# Refining a nanobody against a NusG-like domain

The target is a NusG-like N-terminal domain-containing protein from Desulfurobacterium, and the binder is a 117-residue nanobody.

Target sequence: MSSIISEPKWYIVSIKPRKEKIVFVQFERVNIEYFYPIIKVKKGKLLKEEPLFPGYMFAKFAIAEHFNNVRYARGVKDIVRFGRNIPYIDESFIENLKEKTNSIIDFGKVDLKEGDVVKIKEGPYQGFNRSGAETQKR

Starting nanobody: QVQLAESGGGLVQPGGSLRLSCSASGGTSNLLAMGWYRQAPGKQRELVASIEILFSDRTNYADSVKGRFTISRDNVEKRVYLEMNNLKPEDTAVYYCNAQYFDTEYWGQGTQVTVSS

Here is the predicted structure of the unmutated complex.
Amino acid sequence: MSSIISEPKWYIVSIKPRKEKIVFVQFERVNIEYFYPIIKVKKGKLLKEEPLFPGYMFAKFAIAEHFNNVRYARGVKDIVRFGRNIPYIDESFIENLKEKTNSIIDFGKVDLKEGDVVKIKEGPYQGFNRSGAETQKR
Amino acid sequence: QVQLAESGGGLVQPGGSLRLSCSASGGTSNLLAMGWYRQAPGKQRELVASIEILFSDRTNYADSVKGRFTISRDNVEKRVYLEMNNLKPEDTAVYYCNAQYFDTEYWGQGTQVTVSS
């Protein structure tokens, strides 16, 4: 199968229902960098925060050194796999996603709609899928 | 529910070419990767080629097919293609489409590829 990667990479971590805070505490205790993307969604006249990928988060770690610290952390369901491989996410995608999920910093000057939330999700996915940030290259 | 539609198998002479196609329908936007595995009689199912979808377009190939097989995708229809060139008798197998969502995977029914004189 694939060799054990010794460099830290971003991986997708599946979380047990409603155990997000517990997982955050576990990762902070062992110094594992993580990212749980939250978006702002307009529901009628209210602006609500919702996870971009319900039940999943990203964590940056070296598989060779921290697999057990992540896989068996309290509240973790699993590390997402493809066959025998554990897919990783490029740093640039994570950085782009952080920027997109922070795009509504000036809350009072943004006219938010459900379409805007859908575009934010589709924008990173479109960029990830071919036509977004990666293909538009700075 | 995800449904996989495969096509393109068949009988071909050594040195010939085939193109496999697979489309995924009915699923969510959490499609991580798609690809093909193959299984010859008496052997374990093995990865032939895969392509990541959601976060990259990185490809992976079995050593035995590098340079001869090419996987590609069509963003519009969640469809992947396997171009198989310079086919050899040892490529004879049932080829299965695979679609991997975050923690659920789906398999096609398989399509027979036979390379014989």
């Amino acid at each position: 199968m694939s060799s054990i990667i010794s460099e830290p990479k971003w991986y997708i971590v599946s979380i047990k229902p409603r155990k997000e805070k517990i997982v955050f505490v576990q990762f902070e205790r062992v110094n594992i960098e993580y990212f749980y993307p939250i978006i702002k969604v307009k529901k009628g006249k209210l602006l609500k925060e919702e996870p971009l990928f319900p039940g999943y988060m990203f964590a940056k770690f070296a598989i060779a050194e921290h697999f057990n610290n992540v896989r068996y952390a309290r509240g973790v369901k699993d590390i997402v796999r493809f066959g025998r491989n554990i897919p990783y996410i490029d740093e640039s995608f994570i950085e782009n996603l952080k920027e997109k999920t922070n795009s509504i910093i000036d809350f009072g000057k943004v006219d938010l709609k459900e379409g805007d939330v859908v575009k934010i999700k589709e924008g990173p996915y479109q960029g990830f899928n071919r036509s977004g940030a990666e293909t538009q290259k700075r | 529910q995800v449904q996989l539609a495969e096509s393109g198998g068949g009988l071909v002479q050594p040195g010939g070419s085939l193109r496999l196609s697979c489309s995924a329908s009915g699923g969510t936007s959490n499609l991580l990767a798609m690809g093909w595995y193959r299984q010859a009689p008496g052997k374990q199912r093995e990865l032939v080629a895969s392509i990541e979808i959601l976060f990259s377009d990185r490809t992976n190939y079995a050593d035995s097919v590098k340079g001869r097989f090419t996987i590609s995708r069509d963003n519009v229809e969640k469809r992947v293609y396997l171009e198989m060139n310079n086919l050899k008798p040892e490529d004879t197998a049932v080829y299965y489409c695979n679609a991997q969502y975050f923690d659920t995977e789906y398999w096609g029914q398989g399509t027979q590829v036979t390379v014989s004189s």

The target's site combines hydrophobic residues, including Ile12, Phe53, Phe58, Ile89 and Phe93, with polar groups from the strand residues Ser14, Tyr56 and Lys77. A loop running from Val80 to Asp90 also presents Phe82 and Tyr88.

All structures and binding effects described here come from prediction, not measurement. Each variant mutates the current lead, meaning the best nanobody so far.

## 1. Glutamate 52 to aspartate

Relative to the starting design, this mutation is predicted to disfavor complex formation. Glu52, in CDR2, only grazes target Tyr88. Aspartate keeps the charge on a shorter side chain, yet the variant has no reliable pose. So light a contact does not explain the loss, and Glu52 stays.

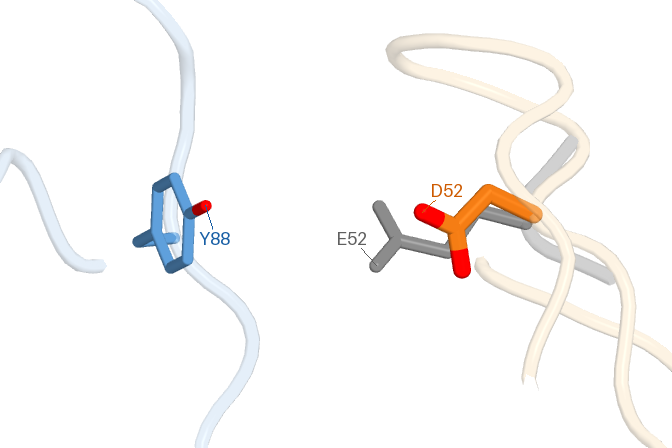
Glutamate 52 (gray) to aspartate (orange), overlaid on the earlier pose, with target Tyr88 (blue). Only one of the repeated predictions is pictured each time, with dashes for its possible hydrogen bonds; the text goes by what most predictions agree on, which may be fewer bonds.

## 2. Serine 29 to alanine

With alanine in place, the binder roughly matches the current lead in predicted binding. Ser29, in CDR1, rests against target Tyr125, whereas Ala29 brushes target Asp116 in a shifted pose. The hydroxyl appears dispensable, but removing it offers no advantage, so serine is kept.

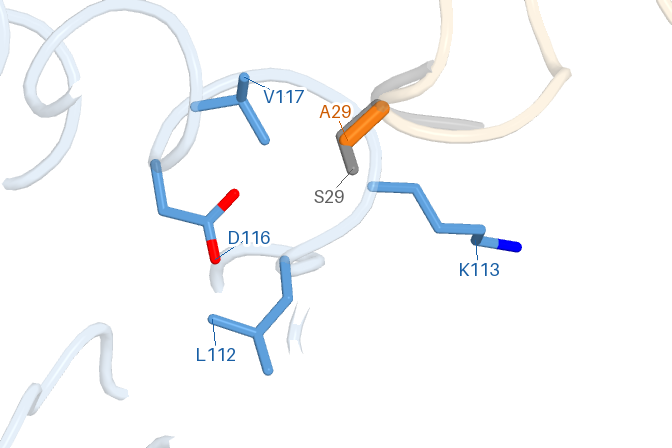
Serine 29 to alanine, overlaid on the new pose, with target Leu112, Lys113, Asp116 and Val117.

## 3. Isoleucine 51 to methionine and tyrosine 101 to arginine

If the binder takes on both mutations, its engagement with the target is expected to be enhanced. Neither position holds a steady target contact before or after. However, the pose shifts and binder Asp103 gains a hydrogen bond to target Ser14. The benefit may therefore be indirect, and it cannot be assigned to either mutation alone. Both are carried forward.

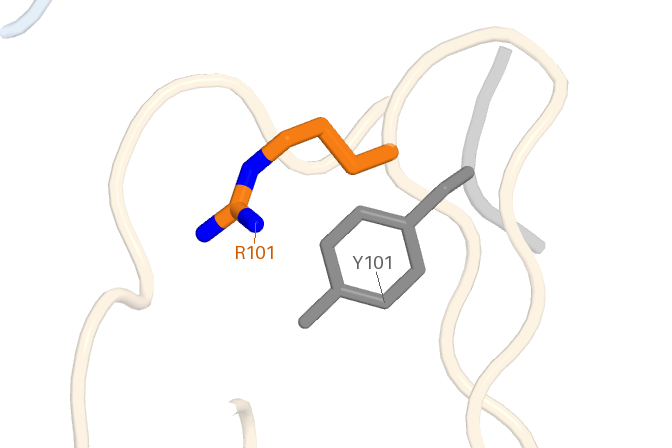
Tyrosine 101 to arginine, with no target residue near enough to show.

## 4. Asparagine 30 to aspartate and threonine 104 to valine

This variant is predicted to gain affinity. In CDR1, Asn30 lies against target Phe128 and hydrogen bonds to the backbone of target Asn129. Asp30 keeps neither contact as the binder moves. In CDR3, Thr104 has no stable partner, while Val104 lightly touches target Tyr56.

Exchanging threonine's hydroxyl for a methyl group may suit that aromatic neighbor, though the contacts hardly account for the gain. Both mutations join the current lead.

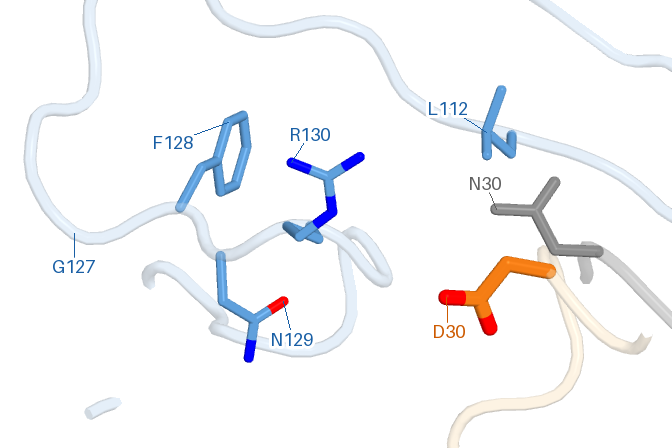
Asparagine 30 to aspartate, with target Leu112, Gly127, Phe128, Asn129 and Arg130.

## 5. Arginine 101 to glycine

Next to the current lead, this variant is modelled to bind worse. Arg101 only skims target Tyr56, and glycine makes no lasting contact, but the effects spread along CDR3. In the altered pose, binder Gln100 loses its hydrogen bond to the backbone of target Arg81, and binder Asp103 loses its bond to target Ser14.

CDR1 gains packing from Ser29 to target Val118 and a salt bridge from Asp30 to target Lys121, apparently without compensating. Glycine's flexibility may unsettle CDR3, and Arg101 is retained.

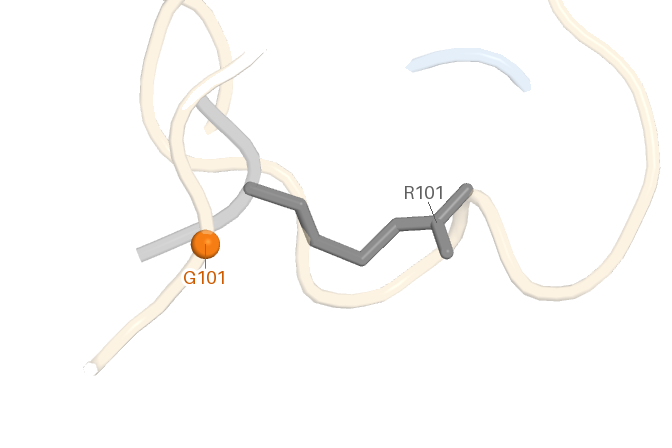
Arginine 101 to glycine, with no target residue within drawing range.

## 6. Glycine 27 to leucine

Leucine at this CDR1 position leaves predicted binding about level with the current lead. The pose moves, but neither residue engages the target consistently, so the added hydrophobic surface probably has nothing to settle against. The mutation is not adopted.

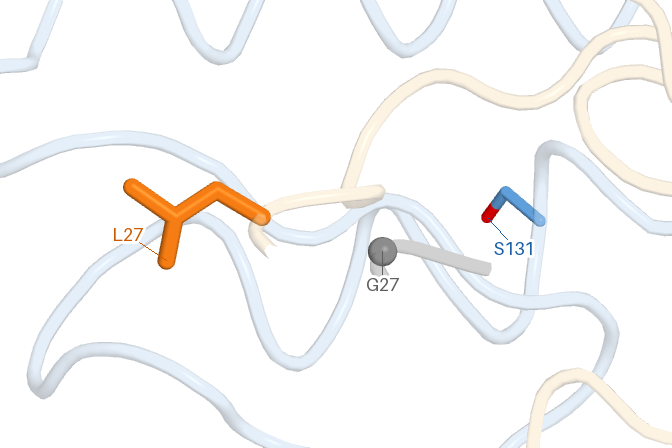
Glycine 27 to leucine, with target Ser131.

## 7. Phenylalanine 55 to glycine and valine 104 to serine

Relative to the current lead, this pair is predicted to disfavor complex formation. Phe55, in CDR2, nestles among target Ile12, Phe53, Phe58, Ile89 and Phe93. Glycine gives up that packing and forms a backbone-to-backbone hydrogen bond with target Asp90, while binder Leu54 settles against target Phe93 in the shifted pose.

In CDR3, Ser104 lacks valine's light contact with target Tyr56. Gln100 loses its bond to target Arg81, and Asp103 loses both its bond to target Ser14 and its salt bridge with target Lys77. Removing the aromatic ring is a plausible cause, but either mutation could contribute. Neither is kept.

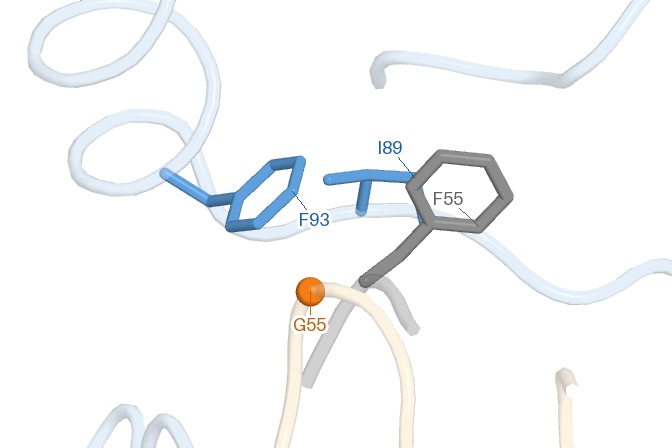
Phenylalanine 55 to glycine, overlaid on the new pose, with target Ile89 and Phe93.

## 8. Glutamate 52 to serine and phenylalanine 55 to leucine

With these mutations in place, the binder is predicted to underperform the current lead by a wide margin. Glu52 sits at the edge of target Pro87 and Tyr88, and Phe55 occupies the hydrophobic cluster. The variant cannot be placed with confidence, so its contacts are unknown.

Leucine may fill the cluster less well than a broad, flat ring, and variant 1 suggests that shortening Glu52 has its own cost. The current lead stands.

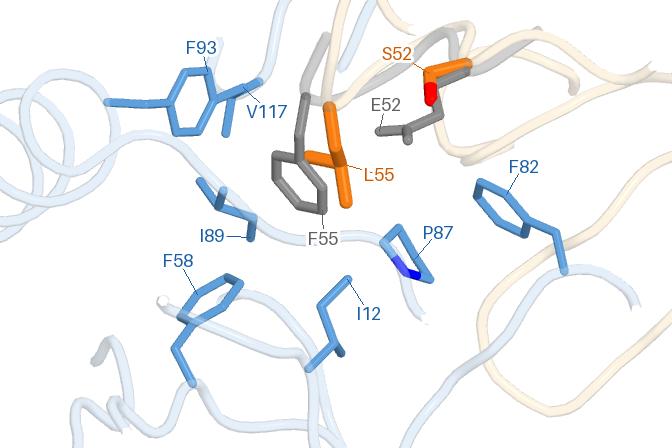
Glutamate 52 to serine and phenylalanine 55 to leucine, overlaid on the earlier pose, with target residues including Ile12, Phe58, Phe82, Pro87 and Phe93.

## 9. Phenylalanine 55 to tyrosine and arginine 58 to methionine

If the binder takes on this pair, its engagement is expected to be severely impaired. Arg58, in CDR2, lies against target Tyr88, hydrogen bonds to its backbone and forms a salt bridge with target Asp90. Methionine cannot reproduce those polar interactions, and tyrosine at binder position 55 would bring a hydroxyl into nonpolar surroundings. Either could explain the result, but no dependable pose emerges, and both are dropped.

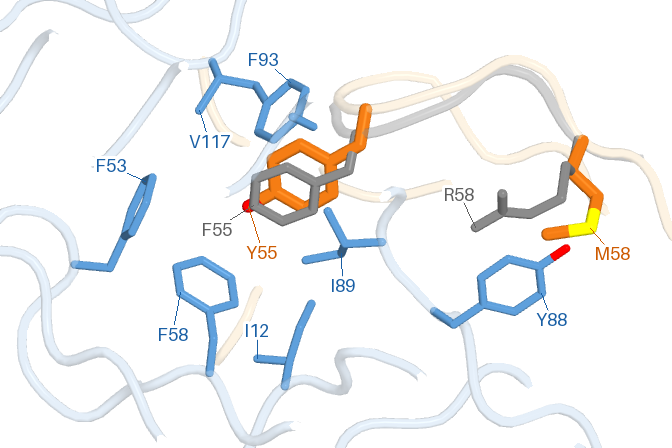
Phenylalanine 55 to tyrosine and arginine 58 to methionine, overlaid on the earlier pose, with target residues including Ile12, Phe53, Phe58, Tyr88 and Phe93.

## 10. Aspartate 30 to asparagine

This variant is predicted to keep about the affinity of the current lead. Asp30 has no steady partner, while the restored asparagine meets target Phe53 in a shifted pose.

Reversing half of a double mutation helps separate its effects. Since position 30 makes little difference here, Val104 probably supplies the gain in variant 4. The current lead retains Asp30.

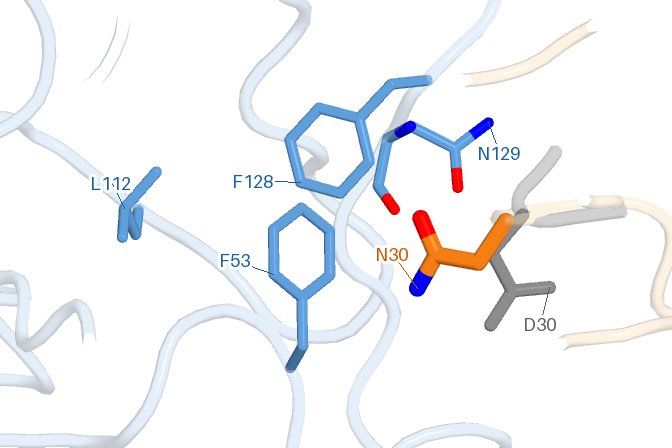
Aspartate 30 to asparagine, with target Phe53, Leu112, Phe128 and Asn129.

## 11. Arginine 58 to phenylalanine

Next to the current lead, this variant is computed to bind worse. The binder shifts, arginine's interactions with target Tyr88 and Asp90 disappear, and the new ring finds no stable contact. This stretch of target loop seems to prefer a long, positively charged hydrogen bond donor to an aromatic ring. Arg58 stays.

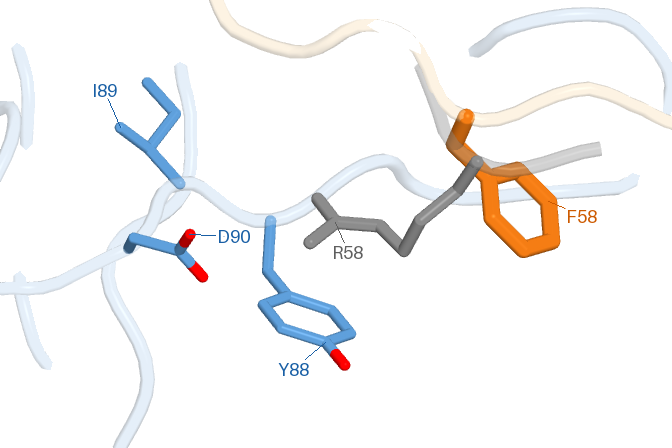
Arginine 58 to phenylalanine, with target Tyr88, Ile89 and Asp90.

## 12. Leucine 32 to phenylalanine and aspartate 103 to glutamate

These mutations bring predicted binding down from the current lead. In CDR1, Leu32 contacts target Ile12, and Phe32 additionally reaches target Phe82 and Pro87. In CDR3, Glu103 preserves aspartate's interactions with target Ser14, Tyr56 and Lys77.

The contacts do not explain the loss. Both side chains grow and the pose moves, so the overall fit may suffer even as more surface touches. Neither mutation is adopted.

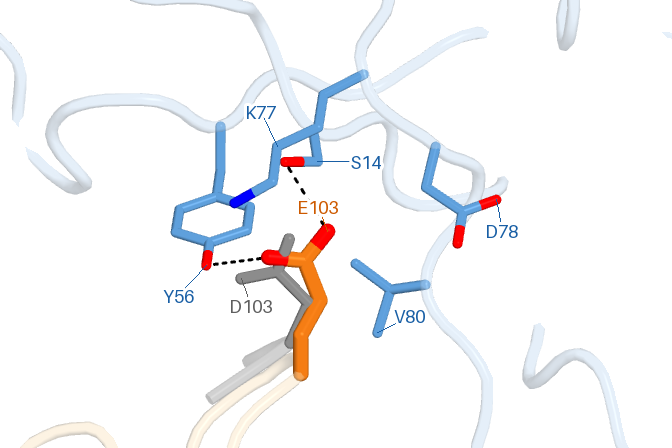
Aspartate 103 to glutamate, with target Ser14, Tyr56, Lys77, Asp78 and Val80.

## 13. Phenylalanine 102 to tyrosine

Relative to the current lead, this mutation is predicted to strongly disfavor complex formation. Phe102, in CDR3, presses against target Ile12, Phe53 and Tyr56, whereas the variant yields no trustworthy pose. Tyrosine adds only a hydroxyl, which suggests that this patch lacks either the room or a hydrogen bond partner for it. Phenylalanine remains.

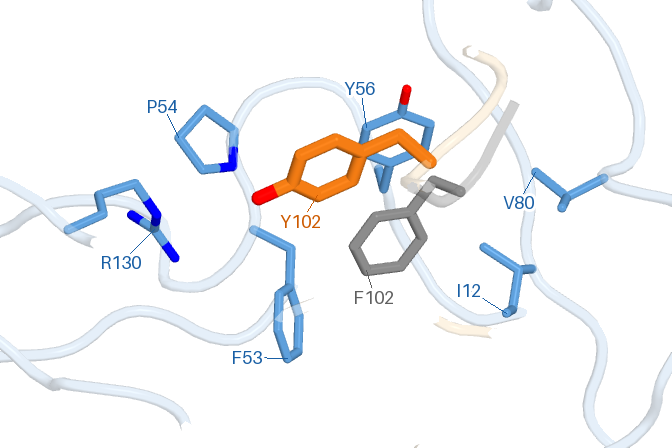
Phenylalanine 102 to tyrosine, overlaid on the earlier pose, with target residues including Ile12, Phe53, Tyr56 and Val80.

## 14. Alanine 33 to glycine

With glycine in place, the binder is predicted to outperform the current lead by a wide margin. Ala33, in CDR1, sits against target Phe82, while Gly33 scarcely reaches it.

In the adjusted pose, that target ring lies against binder Ser50, Glu52 and Gln100. Removing the methyl group may let it seat more comfortably, or glycine may free the backbone to adapt. This variant becomes the current lead.

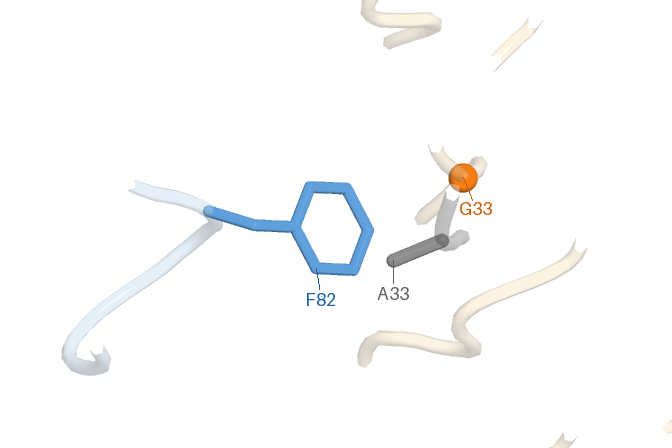
Alanine 33 to glycine, with target Phe82.

## 15. Leucine 54 to glutamate and arginine 58 to glycine

If the binder takes on both mutations, its engagement is expected to be greatly impaired. Leu54 grazes target Phe93. Arg58 still holds target Tyr88 through packing and a backbone hydrogen bond, though now without the salt bridge to target Asp90.

The variant has no reliable pose. Glutamate would put a charge near hydrophobic surface, and glycine removes arginine's side chain entirely, so both may contribute. Neither is carried forward.

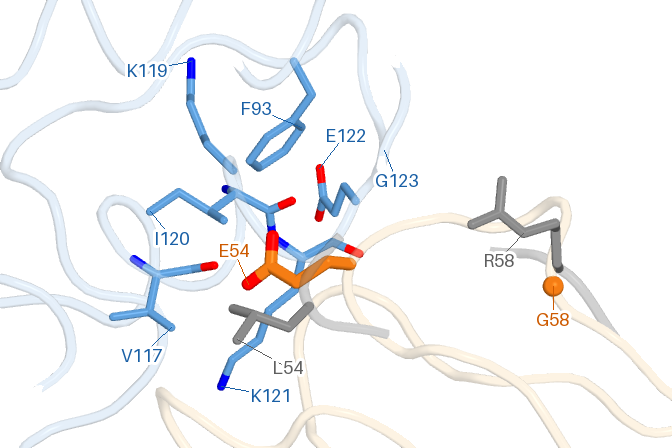
Leucine 54 to glutamate and arginine 58 to glycine, overlaid on the earlier pose, with target residues including Phe93, Val117, Lys119, Lys121 and Glu122.

## The resulting design and the target's preferences

Variant 14 is the best design overall, with a confidently modelled interface and far better predicted binding than the start. It carries asparagine 30 to aspartate, alanine 33 to glycine, isoleucine 51 to methionine, tyrosine 101 to arginine and threonine 104 to valine.

Final nanobody: QVQLAESGGGLVQPGGSLRLSCSASGGTSDLLGMGWYRQAPGKQRELVASMEILFSDRTNYADSVKGRFTISRDNVEKRVYLEMNNLKPEDTAVYYCNAQRFDVEYWGQGTQVTVSS

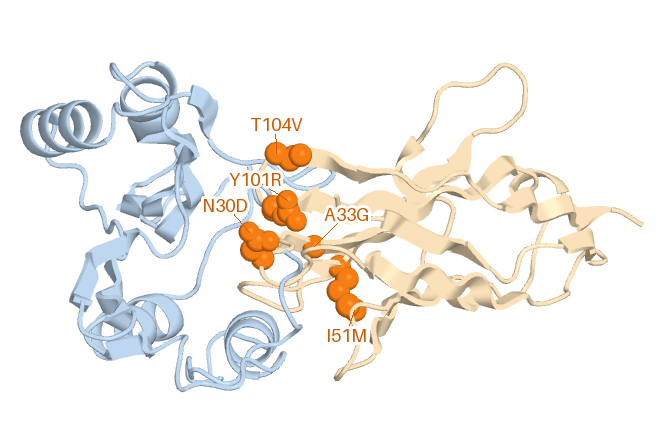
The final complex, with the target pale blue, the binder pale orange and side chains that differ from the start as orange spheres.

The predictions favor phenylalanine at binder positions 55 and 102. Both rings meet target Ile12 and Phe53, with Phe55 extending to target Phe58, Ile89 and Phe93, and Phe102 to target Tyr56. Around this core, they favor matched polar groups: binder Asp103 for target Ser14, Tyr56 and Lys77, binder Arg58 for the backbone of target Tyr88, and binder Gln100 for the backbone of target Arg81. Framework Leu47 adds packing against target Arg84.

The predicted gains arise beside these anchors. On the binder, they point to glycine at 33 near target Phe82, probably a small hydrophobic residue at 104, and Met51 together with Arg101.

The predictions argue against adding a hydroxyl at binder position 102, shortening Glu52, replacing Arg58 or putting glycine at 101. They also disfavor replacing Phe55, charging position 54 and enlarging 32 and 103, although that evidence comes only from paired mutations.